The starting design is an antibody Fv modelled against a PaaI family thioesterase from Ferrovibrio.

Target: MSVRFDASLEGWVGPFAQALIDQTAFHRWAGLELLSLASGRAEVGFTAQGEMLVFGKYVHGGVLNGLLEPPALLALLGQMREDESAMTVDVHLQHIRSVLAGERVTMTGTLLKRGRSVAFCDVTARVGDTICTTARITKTIQSKAS

Starting design: VH: QVQLQESGPGLVKPSETLSLTCTVSGGSISSLRYAQGWIRQPPGKGLEWIGSIYYDGTTNYNPSLKSRVTISVDTSKNQFSLKMNSMTAADTAVYYCARIFAFSLGGIGPGQLQGVIYWGQGTLVTVSS VL: QSALTQPPSVSGAPGQRVAISCTGSSAYIGGGNPVHWYQQLPRTAPKLLIYGKLNFVSGVPDRFSGSQSGTSASLVITGLQPEDEADYFCQSVDRSTNSLVFGTGTKVTVL

Structure prediction before any mutation:
Amino acid sequence: MSVRFDASLEGWVGPFAQALIDQTAFHRWAGLELLSLASGRAEVGFTAQGEMLVFGKYVHGGVLNGLLEPPALLALLGQMREDESAMTVDVHLQHIRSVLAGERVTMTGTLLKRGRSVAFCDVTARVGDTICTTARITKTIQSKAS
Amino acid sequence: QVQLQESGPGLVKPSETLSLTCTVSGGSISSLRYAQGWIRQPPGKGLEWIGSIYYDGTTNYNPSLKSRVTISVDTSKNQFSLKMNSMTAADTAVYYCARIFAFSLGGIGPGQLQGVIYWGQGTLVTVSS
Amino acid sequence: QSALTQPPSVSGAPGQRVAISCTGSSAYIGGGNPVHWYQQLPRTAPKLLIYGKLNFVSGVPDRFSGSQSGTSASLVITGLQPEDEADYFCQSVDRSTNSLVFGTGTKVTVL
């Protein structure tokens, strides 16, 4: 399945997004798939299966805690310069409904605002139209070269 | 737009040293996201990665060429270069400079090479007596 | 030396589907290593066509797609056009040496 990128994204963003999904062992273990990427917005999917399940029945809440982070970083990439990096300093989330074995989860990351050194992101995980988990994620932004 | 332009001699005598320079415009060779590299293609044949250099001077070389290859940067001119010693007829090829995406989280140190995002136009180097 | 094997040539009529295989050891294609594809039109430099599983490259028609499974990758051209006649190269990495590894190349001929 081909993922379409917003044409306005800088040339490093696509390769970075792919490596984040494919080269990070935790994300590969979860079977993350990048579905869409634009400045300020990203969609990432996975299927609830395997070792992420409690008693083979539903996704461990802690797995969702970890998997909600990539959509936030991805949503921020289009607002980052190539000499910047971002680190998560706060995650506030609510698990609203269980994700059951076999269900397809879509996570939508949205950049709410980027300031000079801080960014605020929302992430929502859904099965179909049903919201399962929401998160507010705060990132700091640092410049590595100048 | 990022552009790469090779420069250097098109003819080299056997046993002598090839010296090529790549000038980068529209992007910095000090970028944390890219390594700068050299790739060659003998006429009618496939592509061979020669080596790459990062912003901090760290180099990676093709093991089969390592003993005779040096890649360096000149950040003040936004240029990087290739020197290849002991040239033979087998080294006749089109030489491309390249910007290669390198992945690391946090931007610390040399990243893992991934793929070539930008290619130069190429320069033919013929080794002939 | 190439560690990725491609067929030397493939051909098809305009409108047909062609596929180019790229095979290598698990060190190069397995383990989540993305495979990239480059198009080289006659007498020109290679250009990035497909970057791993993503199709973000500007100006690349939708008829080009890449896939990979196990130790194999494939470039598929659906609806082959005369302008697709070119050489195509796959590429992966050797993580142990942090090296680029190119495929042997495939010439696509449009009949």

With each chain numbered sequentially, heavy-chain R33, Y34, F101 and F103 cover a helical target patch made of W12, P15, F16, A19 and L20. CDR-H1 also reaches the target's E82 loop, while the light chain lies against target F5, P15 and Q18. All structures and binding outcomes here are computed, not measured. Each variant is compared with the template, the best design so far.

## Variant 1: Glutamine and leucine

Problem: Heavy-chain R33 touches target W12 and F16 and hydrogen-bonds to the E82 and E84 backbone. Heavy-chain F101 covers target W12, P15 and F16. What do R33Q and F101L do?

Solution: The variant ranks far worse. The pose shifts, both new residues miss target W12, and the old arginine's hydrogen bonds disappear. The smaller side chains probably leave this patch underfilled.

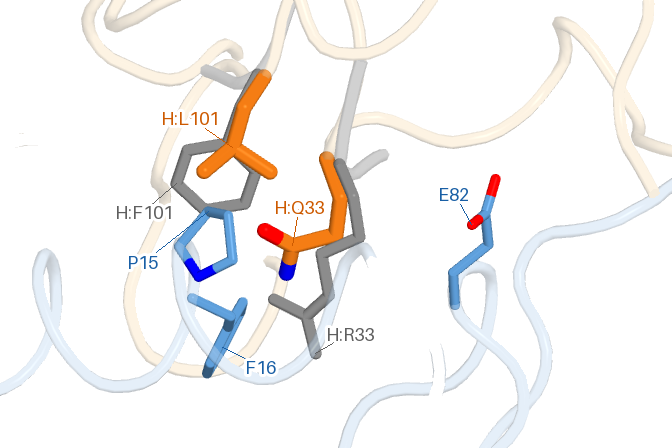
Heavy-chain R33Q and F101L near target P15, F16 and E82, with the old binder overlaid on the new pose (old side chains gray, new orange, target blue). In every panel, a dashed line is a polar contact in that particular model; a bond that most other predictions lack is treated as absent in the text.

## Variant 2: Exchanging aromatics

Problem: Beside heavy-chain F101, F103 contacts target F16, A19, L20 and Q23. Light-chain framework Y51 meets target P15 and Q18. How do heavy-chain F101W and F103M fare with light-chain Y51M?

Solution: They underperform badly in silico. No reliable pose emerges, so contacts cannot explain the loss.

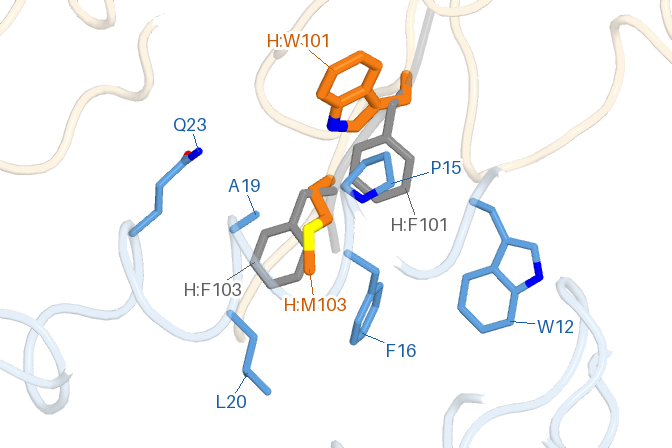
Heavy-chain F103M and F101W with target W12, P15, F16, A19, L20 and Q23.

## Variant 3: A pair of tyrosines

Problem: Heavy-chain R33 spans target W12, F16 and E82, while heavy-chain Q114 grazes target Q23. What follows from R33Y and Q114Y?

Solution: This variant is predicted to bind more tightly and becomes the template. Heavy-chain Y33 keeps that packing and the bond to the target's E84 backbone. Heavy-chain Y114 hydrogen-bonds to target Q18 and D22 and rests against A19 and Q23. A ring with a polar tip plausibly suits both sites, though neither edit is isolated.

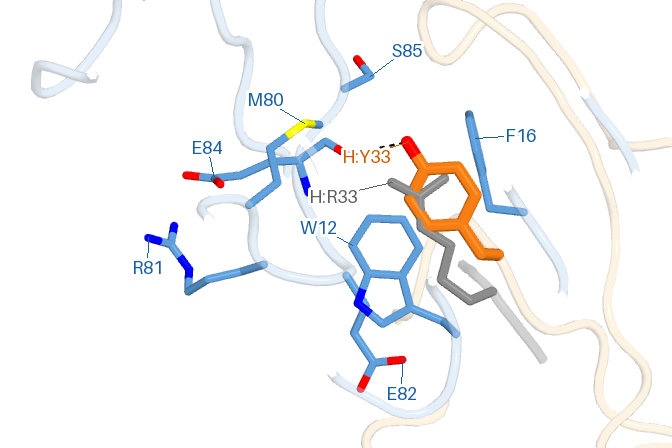
Heavy-chain R33Y among target W12, F16, E82 and E84.

## Variant 4: Charges at the edges

Problem: Heavy-chain L32 lies along target D83, E84, S85 and K144, which heavy-chain Y55 also brushes. Light-chain L54 touches target V3, Q18 and L34. What about heavy-chain L32I and Y55D with light-chain L54K?

Solution: The ranking hardly moves, and the template stays. Heavy-chain D55 forms a salt bridge with target K144, but heavy-chain I32 lacks the leucine's backbone bond to target E82, and light-chain K54 leaves target Q18. Gains and losses may cancel.

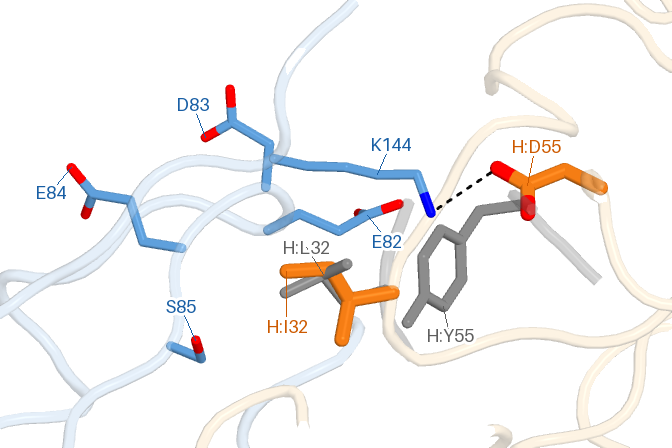
Heavy-chain L32I and Y55D beside target E82 to S85 and K144.

## Variant 5: CDR-H3 and CDR-L2

Problem: Heavy-chain G107 skims target S85, heavy-chain Y114 bonds to target Q18 and D22, and light-chain F56 meets target F5 and G14. How do heavy-chain G107K and Y114R perform with light-chain F56I?

Solution: Predicted binding is similar, so nothing carries forward. Heavy-chain K107 finds no stable partner, heavy-chain R114 bonds to target Q23, and light-chain I56 touches target F5 and P15. The tyrosine's contacts appear replaceable.

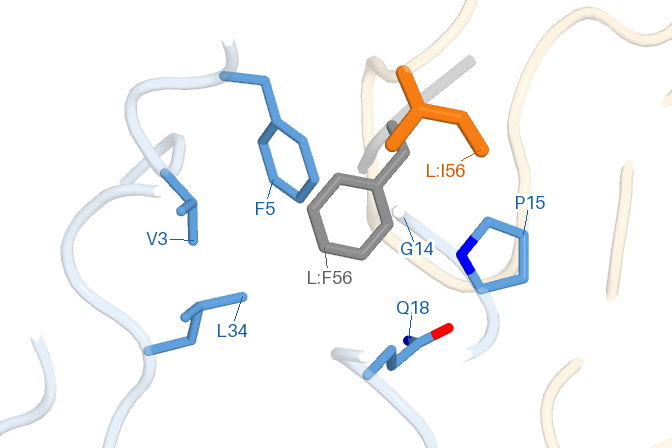
Light-chain F56I near target F5, G14, P15 and Q18.

## Variant 6: Leucines

Problem: Heavy-chain Y33 contacts target W12, F16, E82 and E84. Heavy-chain F103 covers target F16, A19 and L20, and heavy-chain G106 just reaches target S85 to M87. What do Y33L, F103L and G106L bring?

Solution: The result is a much poorer predicted binder. Heavy-chain L33 still packs but loses the bond to target E84, heavy-chain L103 retains only target A19, and heavy-chain L106 makes no lasting contact. Leucine probably lacks the reach of the rings it replaces.

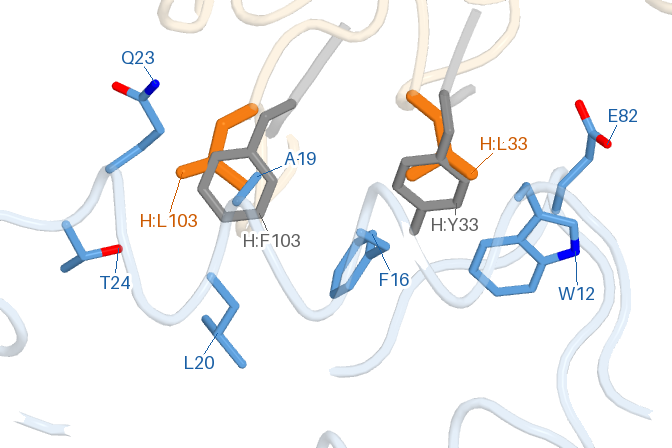
Heavy-chain Y33L and F103L with target W12, F16, A19, L20 and E82.

## Variant 7: Threonine and arginine

Problem: Heavy-chain L32 bonds to target E82 backbone to backbone, and heavy-chain F101 sits on target P15 and F16. What happens with L32T and F101R?

Solution: Binding is predicted to be far weaker, and the pose is too uncertain to read. Placing a charge against a nonpolar patch is one possible cause.

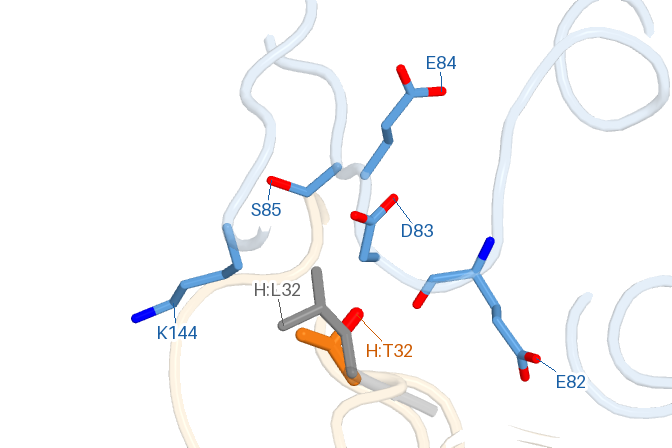
Heavy-chain L32T, overlaid on the template's pose, beside target E82 to S85 and K144.

## Variant 8: Around target Q23

Problem: Heavy-chain Y114 contacts target Q18, A19, D22 and Q23, while light-chain G32 only brushes the last two. Where do heavy-chain Y114Q and light-chain G32V lead?

Solution: The pair outperforms the template in silico and replaces it. The restored heavy-chain Q114 hydrogen-bonds to target Q23, and light-chain V32 leans on target Q23 and R28. Heavy-chain F101 also regains target W12. Valine may supply packing surface that glycine cannot, but the edits' effects are not separated.

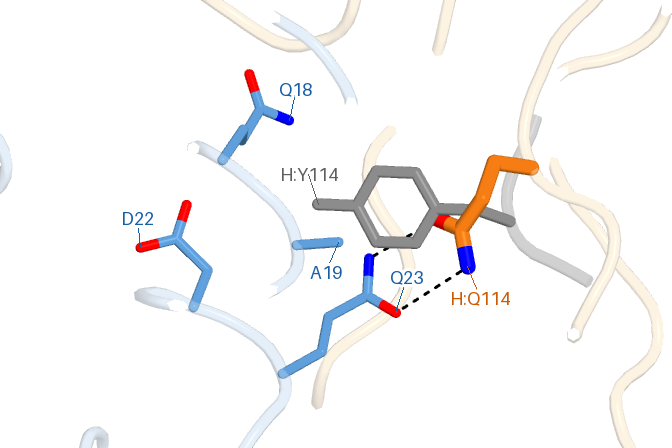
Heavy-chain Y114Q facing target Q18, A19, D22 and Q23.

## Variant 9: Polar side chains

Problem: Heavy-chain S31 bonds to the target's E82 backbone, heavy-chain Y34 bonds to and rests on target W12, and heavy-chain F101 covers target W12, P15 and F16. How do S31T, Y34N and F101H compare?

Solution: They rank much worse. Heavy-chain T31 loses its hydrogen bond, N34 bonds to target E82 instead, and heavy-chain H101 keeps only target P15 and F16. Uncovering the target's tryptophan is a likely cost.

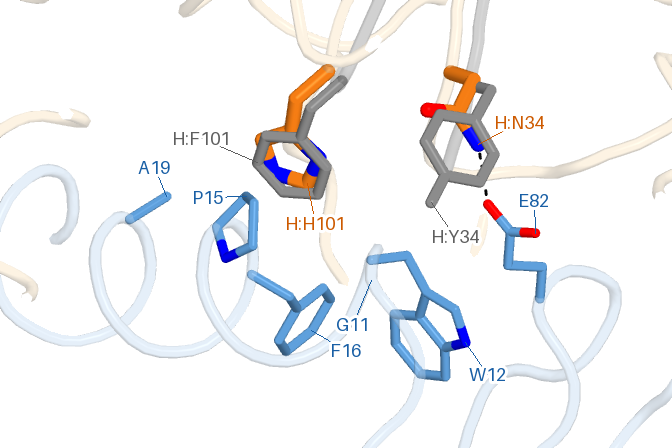
Heavy-chain F101H and Y34N around target W12, P15, F16 and E82.

## Variant 10: Neighbours in CDR-H1

Problem: Heavy-chain L32 follows target E82 to S85 and touches K144, while heavy-chain Y33 links target W12 and F16 to that stretch. What comes of L32F and Y33P?

Solution: The variant is predicted to bind far more weakly. Heavy-chain F32 touches only target K144, and P33 only target E82, while nearby backbone hydrogen bonds vanish. Proline removes the aromatic ring and may also distort the loop.

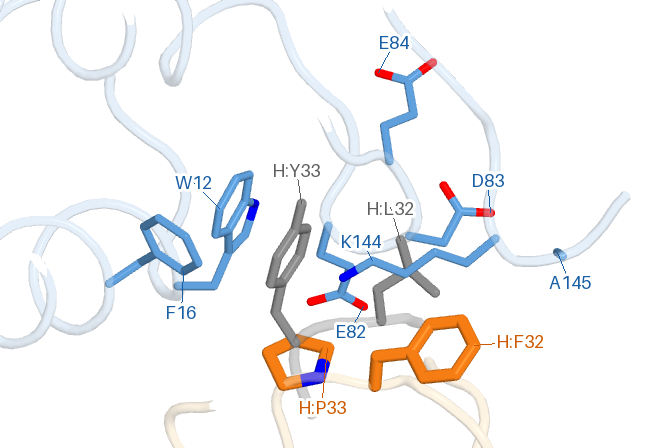
Heavy-chain L32F and Y33P with target W12, F16, E82 and K144.

## Variant 11: Peripheral glycines

Problem: Heavy-chain G57 has no consistent target contact, and light-chain G31 grazes target R28. What is the effect of heavy-chain G57R with light-chain G31P?

Solution: It ranks about level, leaving the template in place. The arginine finds no partner and the proline merely skims target D22, which probably explains the indifference.

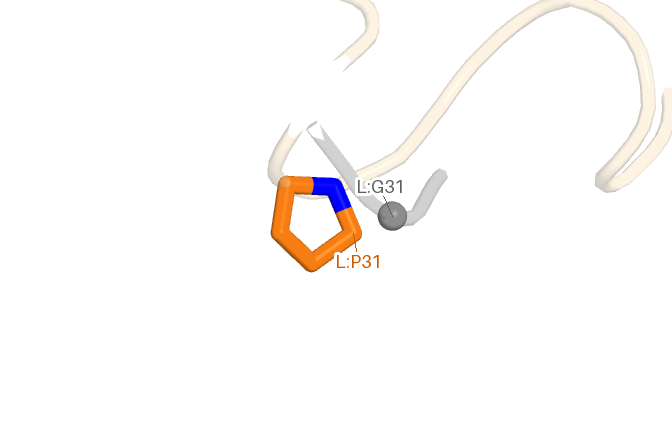
Light-chain G31P, with no target residue close enough to draw.

## Variant 12: Valine, phenylalanine and proline

Problem: Heavy-chain I29 makes no regular target contact, heavy-chain G107 brushes target S85 and K144, and light-chain G31 brushes target R28. What if heavy-chain I29V and G107F join light-chain G31P?

Solution: This is a better predicted binder, and all three edits enter the template. Heavy-chain F107 settles against target S85, S143 and K144, while heavy-chain L32 gives up packing on target D83 to S85. The valine stays off the target and the proline scarcely reaches it, so the new ring is the likeliest contributor, although it is not tested alone.

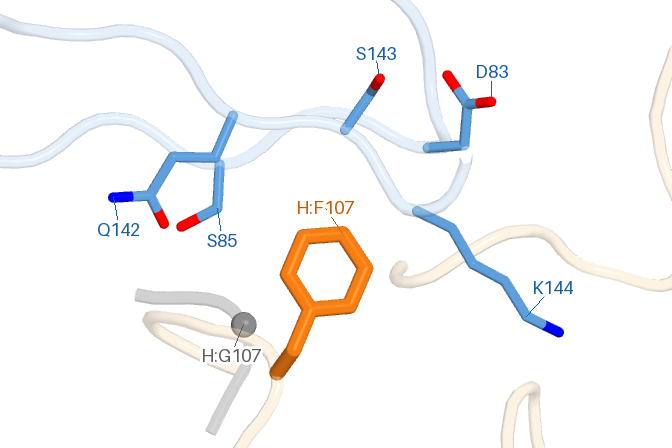
Heavy-chain G107F beside target D83, S85, Q142, S143 and K144.

## Variant 13: CDR-H2 and CDR-H3

Problem: Heavy-chain Y55 bonds through its backbone to target K144, whereas heavy-chain I108 and G109 lack stable target contacts. How do Y55F, I108D and G109S fare?

Solution: Predicted binding is essentially unchanged, and the template stands. The backbone bond survives, as it needs no hydroxyl, and the new CDR-H3 residues remain unengaged.

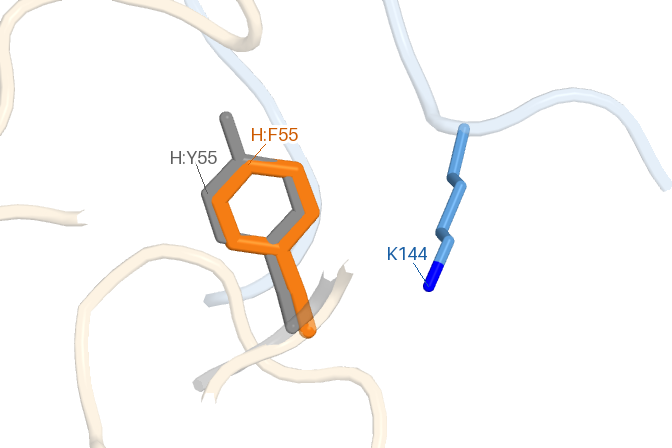
Heavy-chain Y55F next to target K144.

## Variant 14: Phenylalanines and aspartate

Problem: Heavy-chain Y55 bonds to target K144, heavy-chain G106 skims target S85, and heavy-chain I108 has no regular partner. What do Y55F, G106F and I108D do together?

Solution: They perform on a par with the template in silico and are not kept. None holds a target contact. Heavy-chain L32 regains target D83 and E84 while heavy-chain F107 loses target S143, among other shifts that may offset each other.

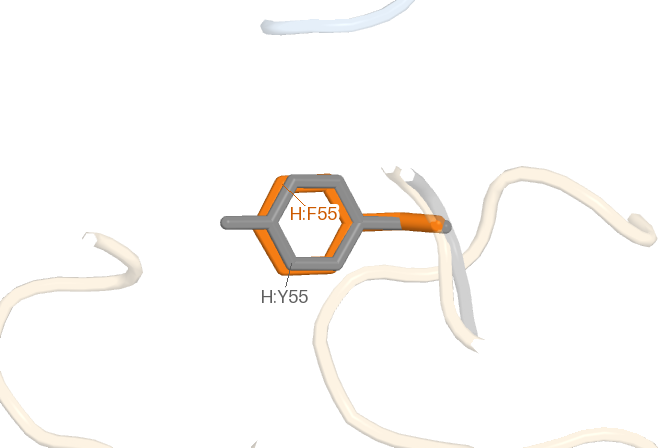
Heavy-chain Y55F, with no target residue within drawing distance.

## What this target wants

The best design is variant 12, which ranks far better than the start and has a confidently predicted interface. It carries heavy-chain I29V, R33Y and G107F, plus light-chain G31P and G32V.

Final design: VH: QVQLQESGPGLVKPSETLSLTCTVSGGSVSSLYYAQGWIRQPPGKGLEWIGSIYYDGTTNYNPSLKSRVTISVDTSKNQFSLKMNSMTAADTAVYYCARIFAFSLGFIGPGQLQGVIYWGQGTLVTVSS VL: QSALTQPPSVSGAPGQRVAISCTGSSAYIGPVNPVHWYQQLPRTAPKLLIYGKLNFVSGVPDRFSGSQSGTSASLVITGLQPEDEADYFCQSVDRSTNSLVFGTGTKVTVL

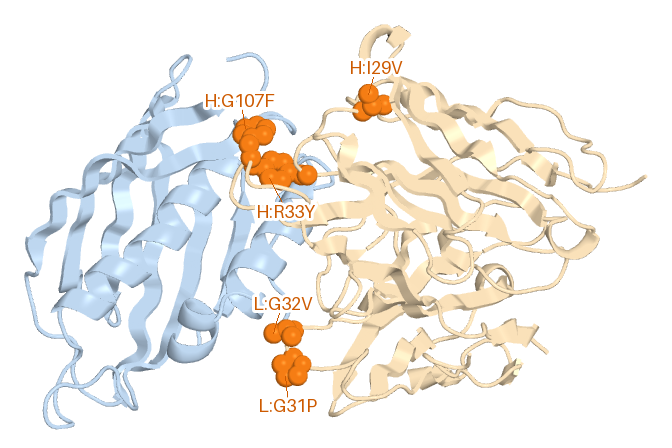
The final complex, with the target pale blue, the binder pale orange and side chains that differ from the start as orange spheres.

The predictions favor aromatic cover over target W12, P15, F16, A19 and L20, supplied by tyrosines at heavy-chain 33 and 34 and phenylalanines at 101 and 103. The tyrosines also hydrogen-bond to the target's backbone. Alongside them, target E82 is held by CDR-H1 hydrogen bonds and a salt bridge from heavy-chain R99.

At the rim, the favored designs add nonpolar bulk where it reaches the target: phenylalanine at heavy-chain 107 and valine at light-chain 32. Light-chain Y51, L54 and F56 cover the target surface around F5, P15 and Q18, and glutamine suffices at heavy-chain 114.

The predictions argue against disturbing the central rings. Every large loss involves replacing heavy-chain F101 or putting a smaller, nonaromatic residue at heavy-chain 33, though always with other edits. Adding bulk or charge that never meets the target brings no evident predicted gain.